The target was a ricin B lectin domain-containing protein from Pasteurellaceae, possibly a single domain of it: MIAYRCHGKANQRFEFVNSQIKVNGQCLDVGGERQNDGAKVITYRCHGGENQQWFRDGQQIRSSMSGKCLDIGKQGNKLAIYQCDGSRGQQFFY

The starting binder was an antibody Fv, numbered sequentially along each chain: VH: EVKLEESGGGLVQPGGSMKLSCAASGFTISDFNMNWVRQSPEKGLEWVAEIASKANDSAIYYAESVKERFTILRDDSKSSVYLQMNSLRAEDTGIYYCSRPPIRKRDNPDLNKEVWGAGTTVTVSS VL: DIQMTQSPTSLSASVGETVTITCRTSENADYKLTWYQQKQGKSPQVLVYNADRLADGVPSRFSGSGSGTQYSLKINSLQPEDFGTYYCQHSGATTSTFGGGTKLEIK

Computed backbone of the complex, before any changes:
Amino acid sequence: MIAYRCHGKANQRFEFVNSQIKVNGQCLDVGGERQNDGAKVITYRCHGGENQQWFRDGQQIRSSMSGKCLDIGKQGNKLAIYQCDGSRGQQFFY
Amino acid sequence: EVKLEESGGGLVQPGGSMKLSCAASGFTISDFNMNWVRQSPEKGLEWVAEIASKANDSAIYYAESVKERFTILRDDSKSSVYLQMNSLRAEDTGIYYCSRPPIRKRDNPDLNKEVWGAGTTVTVSS
Amino acid sequence: DIQMTQSPTSLSASVGETVTITCRTSENADYKLTWYQQKQGKSPQVLVYNADRLADGVPSRFSGSGSGTQYSLKINSLQPEDFGTYYCQHSGATTSTFGGGTKLEIK
């Protein structure tokens, strides 16, 4: 069994399965395998590529591809990756 | 050697049914997402359907043009993917390919190759 | 589904020339755009993926570029083996769409 928690407002639920993060049966995906700060994270059909692989590092969720942190806040309500800076938008609870 | 081989094409009347097969060798078929793509002179290449790997819950996706008429299936014991086609129309005529999309992971070049079969021809005609 | 406009539909060129093929999408493709080459009687082969990444074994005279809704494939110094048909493909979240294709013929 894998438990997960949303950051911030209720009703966002992330499910860690096999190093993927599932939302409504789709996977969080760094679009186009980009590695820059601000690269968009989208929901996408699951394929197991490195741009759909994530690992937990304390309260941070980090891309296996770039090592950058999943972030909500720096682009409003949109998910992106950024250099890990410890900000509240990069902290997730489980 | 990673290889895909389609079969089952032929001539069929409008409204008829046909089942295509894609035999996989050299890899475990349930580890990959698998696609059907068709080609006609009028439309060129057209994506048809995908079945996801077992690890991704074998999720199934269809192009809108074939939704509710076509069914994609995988049989792991036969290392095969199938496309069951019902209510066939003239516009379904074409060469049908199966393909294996890559899984792009660091340090695993065998997974990083997109593989296509040679195709099987379906003709829907009176 | 995303709408894909690939241009030109056909193109005549001589060996040694440089050509550009364009693909426009009705919405942001998020770099999920692949270029294929298809030679007569063969299945498609990947040239460029993720808009600008060259597939292994593909000659460096091929290059891809673009972002957002506009993407291009450039072929520098055409060789005899480059004649054939080219397709762009957007790989969306739950569906995929090909462009209409570009037939590249010898002048």

All structures and effects on binding were predicted by computer, and none was measured.

The first variant, VH Asn56Leu + VH Ile103Leu + VL Thr95Trp, came out behind the starting design in the prediction. In CDR-H2, VH Asn56 had hydrogen-bonded to target Gln20 and the backbone of Cys46, which a leucine side chain cannot do. VH Ile103 had rested against target Gly48, and the backbone of VL Thr95 had bonded to target Arg45. The variant could not be placed reliably on the target, so the cause remained open.

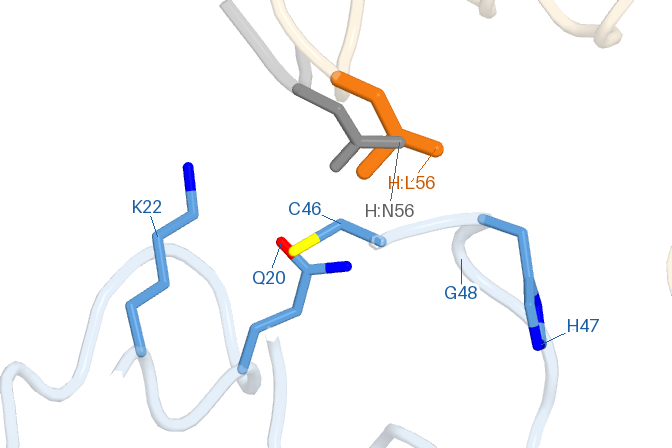
VH Asn56Leu, with the old side chain in gray, the new one in orange, and target residues including Gln20, Cys46 and His47 in blue. Here and below, any dashes link polar atoms that lie close in one sampled model; the description keeps to bonds found in a majority of the models.

VH Ala55Pro + VH Asp57Ser + VH Arg104Lys also fell behind, again without a dependable model of the complex. VH Ala55 had only grazed the target, but VH Asp57 had formed a salt bridge with target Lys22, and VH Arg104 had lain against target Glu33. Serine removed the charge needed for that bridge, one possible cost among the three mutations.

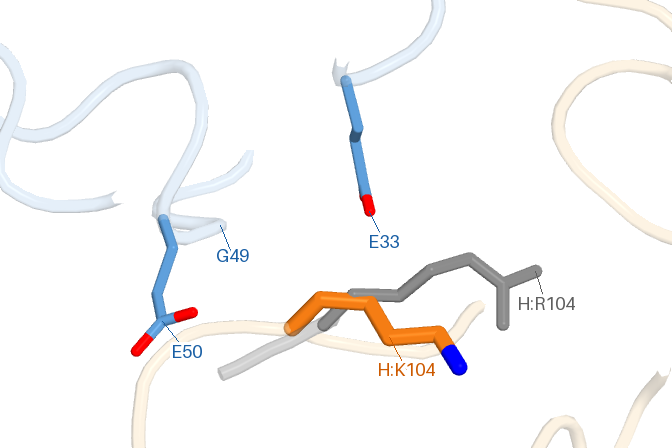
VH Arg104Lys beside target Glu33, Gly49 and Glu50.

With VH Ala55Gln + VH Asn56Trp + VH Arg106Lys, the starting design again stayed ahead. Tryptophan put a bulky ring in place of the small amide at VH 56. In CDR-H3, lysine kept the charge with which VH Arg106 had paired with target Glu50, but gave up arginine's broad hydrogen-bonding group. The modelled placement was too uncertain to show what the new residues did.

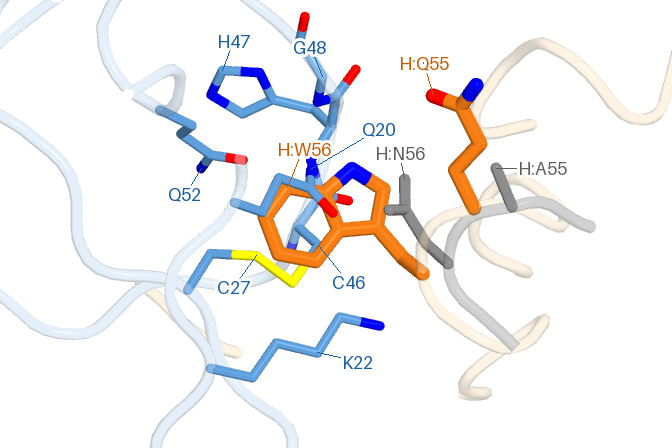
VH Asn56Trp + VH Ala55Gln, laid onto the earlier design's pose near target Gln20, Lys22, Cys46 and His47.

VH Ile29Phe + VH Lys105Arg + VL Thr95Ser came out ahead in the prediction and became the parent sequence. In CDR-H3, VH Lys105 had scarcely reached the target, whereas arginine hydrogen-bonded to the backbone of target Gly48 and lay against Gly49. Glycines leave their backbone accessible, which suits a long hydrogen-bond donor. Neither residue at VH 29 made steady contact, and VL Ser95 kept the backbone bond to target Arg45. The arginine was thus the likeliest contributor, though it was not tested alone.

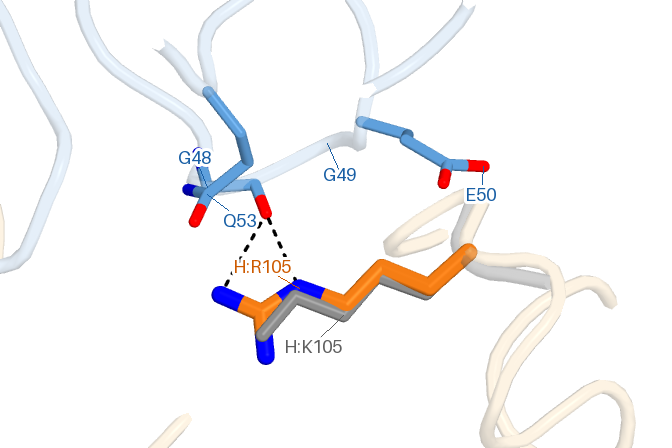
VH Lys105Arg with target Gly48, Gly49, Glu50 and Gln53.

The single mutation VH Lys113Thr moved ahead of that parent sequence and was carried forward. Neither residue at this CDR-H3 position touched the target steadily, although VH Arg105 now also leaned on target Glu50. An indirect effect on the loop was possible, but no direct contact explained the gain.

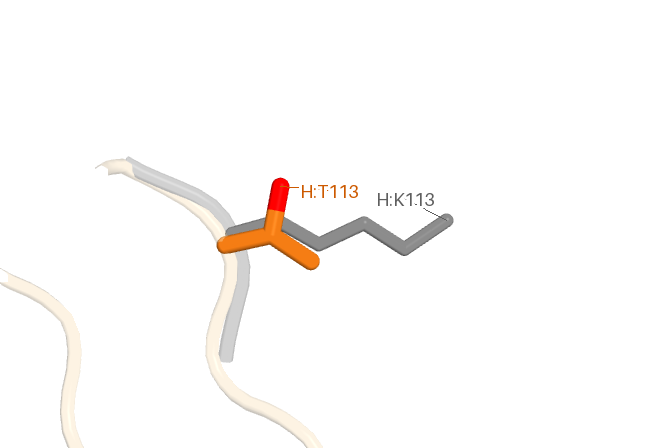
VH Lys113Thr, with no target residue close enough to be drawn.

The prediction put VL Ser96Leu behind the parent sequence. This CDR-L3 serine had hydrogen-bonded to target Arg45, while leucine could only press against it. Nearby, VL Ala93 lost its backbone bond to target Gln26. A small polar partner apparently served that arginine better than added hydrophobic surface.

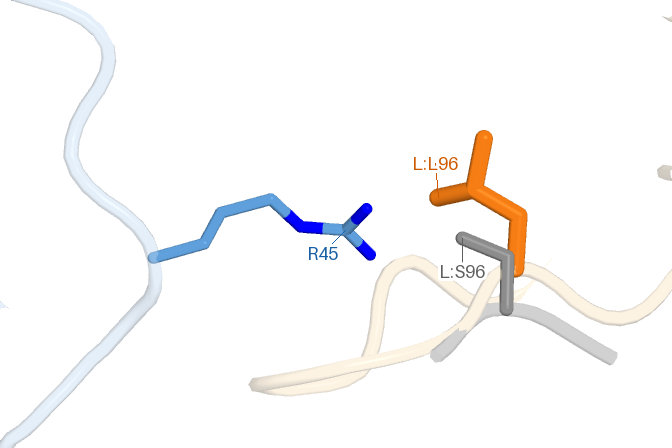
VL Ser96Leu next to target Arg45.

VH Arg106Gln + VL Asn50Asp + VL Ser91Tyr came out far behind. Glutamine at VH 106 stayed against target Glu50 but lost the salt bridge, along with hydrogen bonds to the backbone of target Ser64 and Met65. In CDR-L2, VL Asn50 had hydrogen-bonded to target Glu33, and aspartate instead set one negative charge beside another. VL Tyr91 kept its backbone bond to target Tyr44 and added contact with Tyr44 and Arg45. A poorer charge match with the target's glutamates was a plausible cause, although the mutations were not separated.

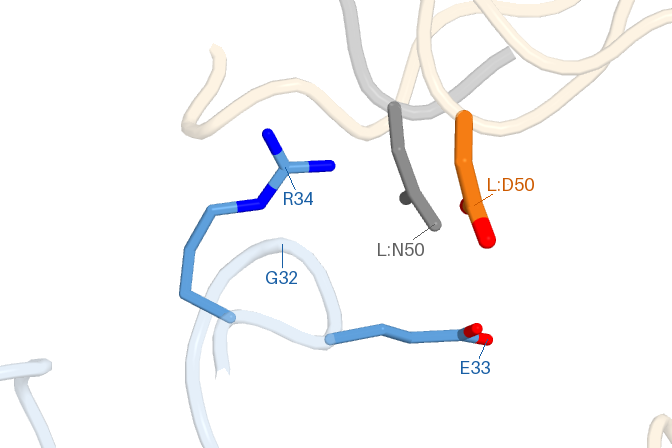
VL Asn50Asp with target Gly32, Glu33 and Arg34.

VL Tyr31Phe + VL Lys32Arg, both in CDR-L1, came out far ahead in the prediction and became the new parent sequence. Phenylalanine lay against target Arg34 as tyrosine had, so that contact did not need the hydroxyl. Arginine preserved lysine's salt bridge with target Asp29 and its contact with Tyr44, and also reached Ile42. Next door, VL Asp30 settled against target Lys40. Arginine's flat, charged end may have suited a patch that combined an acid with nonpolar side chains, but the gain belonged to the pair.

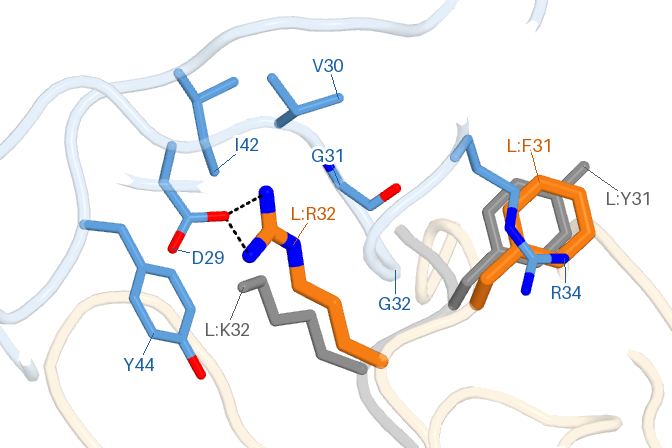
VL Tyr31Phe + VL Lys32Arg among target Asp29, Arg34, Ile42 and Tyr44.

VH Asn56Pro + VH Ile103Asn + VL Ser91Ala trailed by a wide margin. VH Asn56 had bonded to target Gln20 and touched Cys46 and His47, whereas proline, which has no hydrogen-bond donor, made no lasting contact. Asparagine at VH 103 only skimmed the target loop where isoleucine had covered Gly48. VL Ala91 retained the backbone bond to target Tyr44, so suspicion fell mainly on the VH mutations.

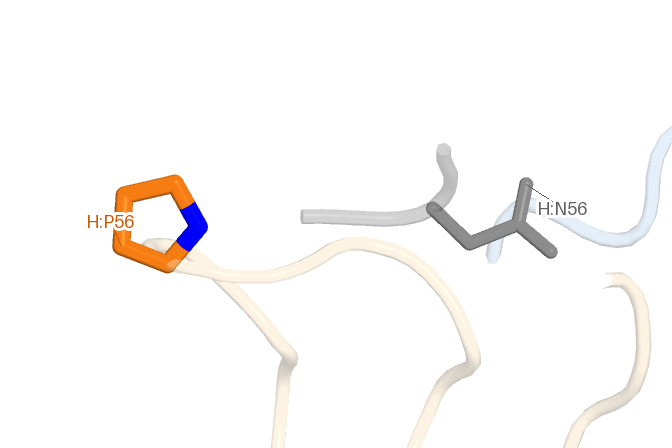
VH Asn56Pro, with the old binder laid onto the new pose and no target residue near enough to be drawn.

VH Ile103Arg + VL Ser91Val + VL Gly92Asp likewise landed far behind. Arginine at VH 103 failed to reproduce isoleucine's fit against target Gly48. In CDR-L3, VL Val91 kept its backbone bond to target Tyr44, but VL Asp92 lost the one glycine had made. The salt bridge from VL Arg32 to target Asp29 and the bond from VL Ser96 to target Arg45 also disappeared, suggesting that added bulk or charge had disturbed the surrounding interface.

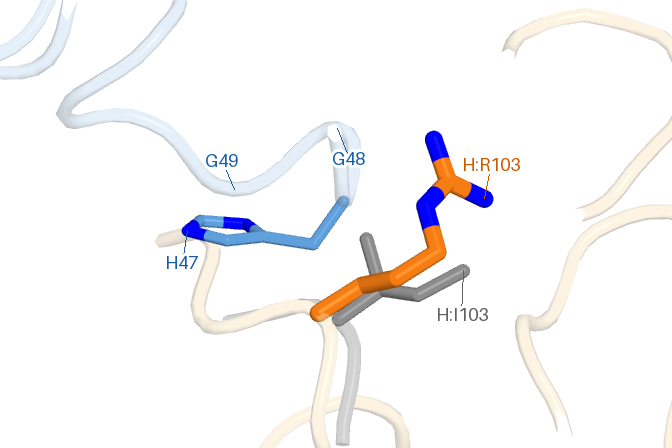
VH Ile103Arg near target His47, Gly48 and Gly49.

On its own, VL Gly92Ala came out behind in the prediction. Its backbone bonds to target Tyr44 and Arg45 survived, but VL Ala93 lost its bond to target Gln26, and VL Asp30 no longer rested on target Lys40. Even a methyl group seemed unwelcome, perhaps because the loop relied on glycine's small size or backbone freedom.

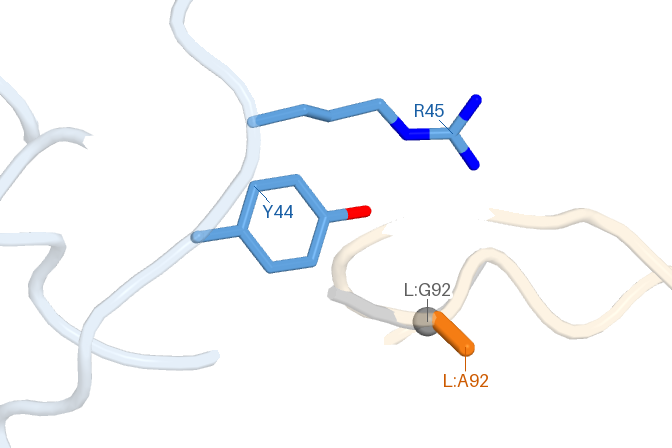
VL Gly92Ala beside target Tyr44 and Arg45.

VH Ala52Leu + VL Arg32Lys dropped far behind the parent sequence. The restored lysine still paired with target Asp29 and touched Tyr44, but no longer reached Ile42. In CDR-H2, leucine brushed target Cys46 where alanine had made no steady contact. Around it, VH Asn56 switched its hydrogen bond from target Gln20 to Lys22, and VH Asp57 lost its salt bridge. The result was consistent with a preference for arginine at VL 32, though the rearranged VH contacts could also have accounted for it.

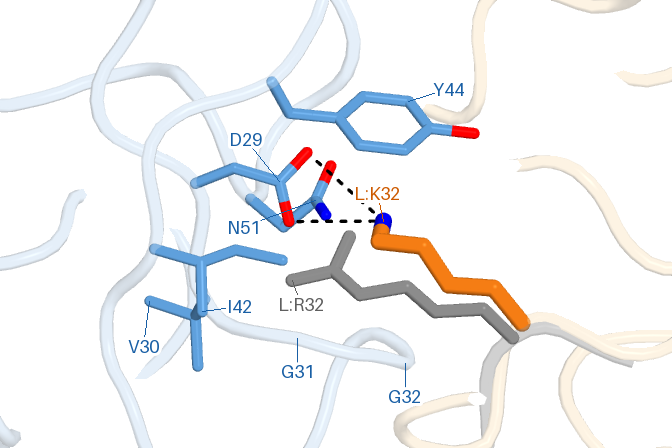
VL Arg32Lys with target residues including Asp29, Ile42 and Tyr44.

VL Asp30Glu finished behind in the prediction. The longer acid in CDR-L1 kept the contact with target Lys40 and even added a salt bridge to it. The contacts did not explain this outcome, which showed that a new ion pair was no guarantee of improvement.

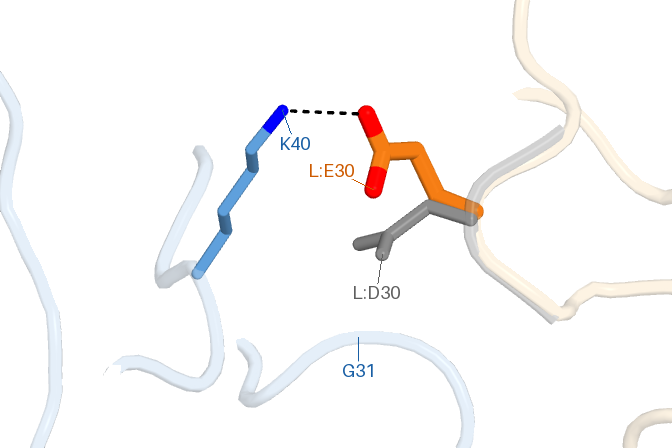
VL Asp30Glu near target Gly31 and Lys40.

For VH Asn56Thr + VL Ser96Val, the predicted result was far behind the parent sequence. Threonine still touched target Cys46 but lost asparagine's bond to Gln20 and its contact with His47. Valine, lacking serine's hydroxyl, hardly met target Arg45. Other CDR-L3 bonds shifted too, with gains at VL Ser91 and losses at VL Gly92 and Ser95. Each mutation removed a hydrogen bond, and either could have mattered.

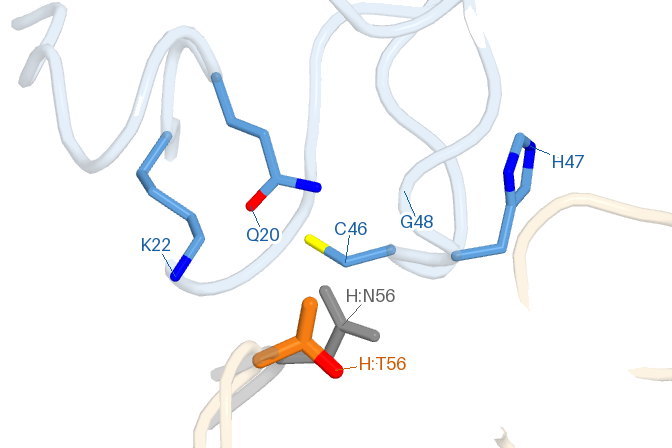
VH Asn56Thr with target Gln20, Lys22, Cys46 and His47.

VL Phe31Asp came out far behind in the prediction. Aspartate stayed against target Arg34 and formed a salt bridge with it, yet its neighbors lost ground: VL Asp30 left target Lys40, VL Arg32 left target Ile42, and VL Asn50 lost its backbone bond to target Arg34. The aromatic ring probably helped hold this region in shape, in a way that a complementary charge could not replace.

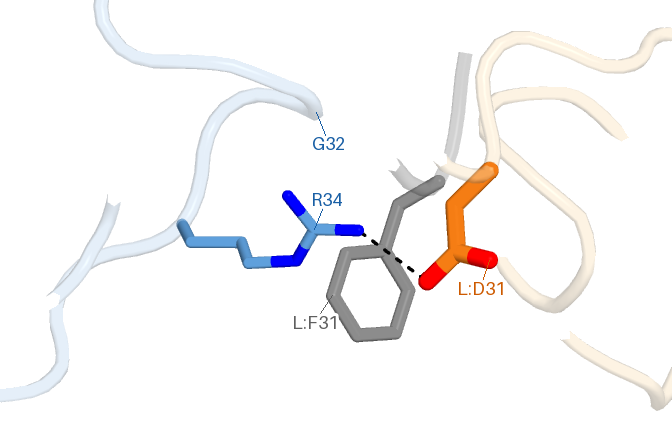
VL Phe31Asp beside target Gly32 and Arg34.

The best design overall therefore carried VH Ile29Phe + VH Lys105Arg + VH Lys113Thr + VL Tyr31Phe + VL Lys32Arg + VL Thr95Ser. It came out far ahead of the start in the prediction, with a confidently modelled interface.

Its sequence was: VH: EVKLEESGGGLVQPGGSMKLSCAASGFTFSDFNMNWVRQSPEKGLEWVAEIASKANDSAIYYAESVKERFTILRDDSKSSVYLQMNSLRAEDTGIYYCSRPPIRRRDNPDLNTEVWGAGTTVTVSS VL: DIQMTQSPTSLSASVGETVTITCRTSENADFRLTWYQQKQGKSPQVLVYNADRLADGVPSRFSGSGSGTQYSLKINSLQPEDFGTYYCQHSGATSSTFGGGTKLEIK

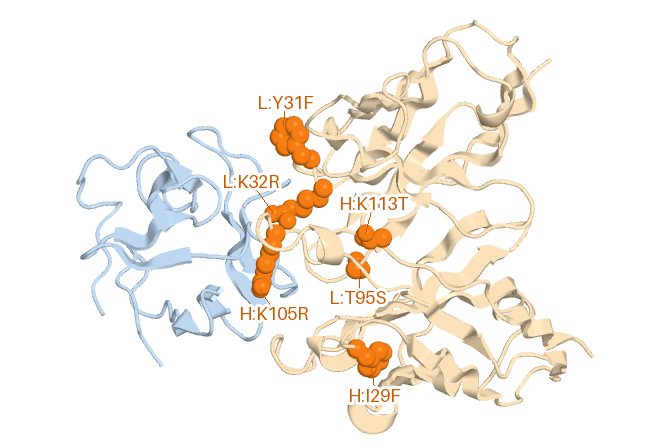
The whole final complex, with the target in pale blue, the binder in pale orange, and side chains that differ from the start as orange spheres.

Taken together, the predictions favored a binder that held target Tyr44 and Arg45 through the CDR-L3 backbone, with glycine at VL 92 and a small hydrogen-bonding serine at VL 96. VH Glu50 and VH Tyr61, never varied, also engaged target Arg45. In the other VL loops, the preferred residues were an aromatic ring at VL 31 against target Arg34, arginine at VL 32 spanning target Asp29, Ile42 and Tyr44, and a neutral amide at VL 50 beside target Glu33. At VL 30, aspartate did better than glutamate.

On VH, the predictions favored arginines at 104 to 106 facing target Glu33, Glu50 and the backbone around Gly48, with isoleucine at VH 103 covering that glycine. They also favored asparagine at VH 56 for target Gln20, an acid at VH 57 for target Lys22, and threonine over lysine at VH 113, outside the direct contacts. Only the preferences at VH 113 and VL 30, 31, 92 and 96 were tested by single mutations, and the others were inferred from combinations. The changes to avoid, as modelled, were adding bulk at VL 92, trading hydrogen bonds for hydrophobic contact, placing an acid beside target Glu33, and giving up the ring at VL 31 for a salt bridge.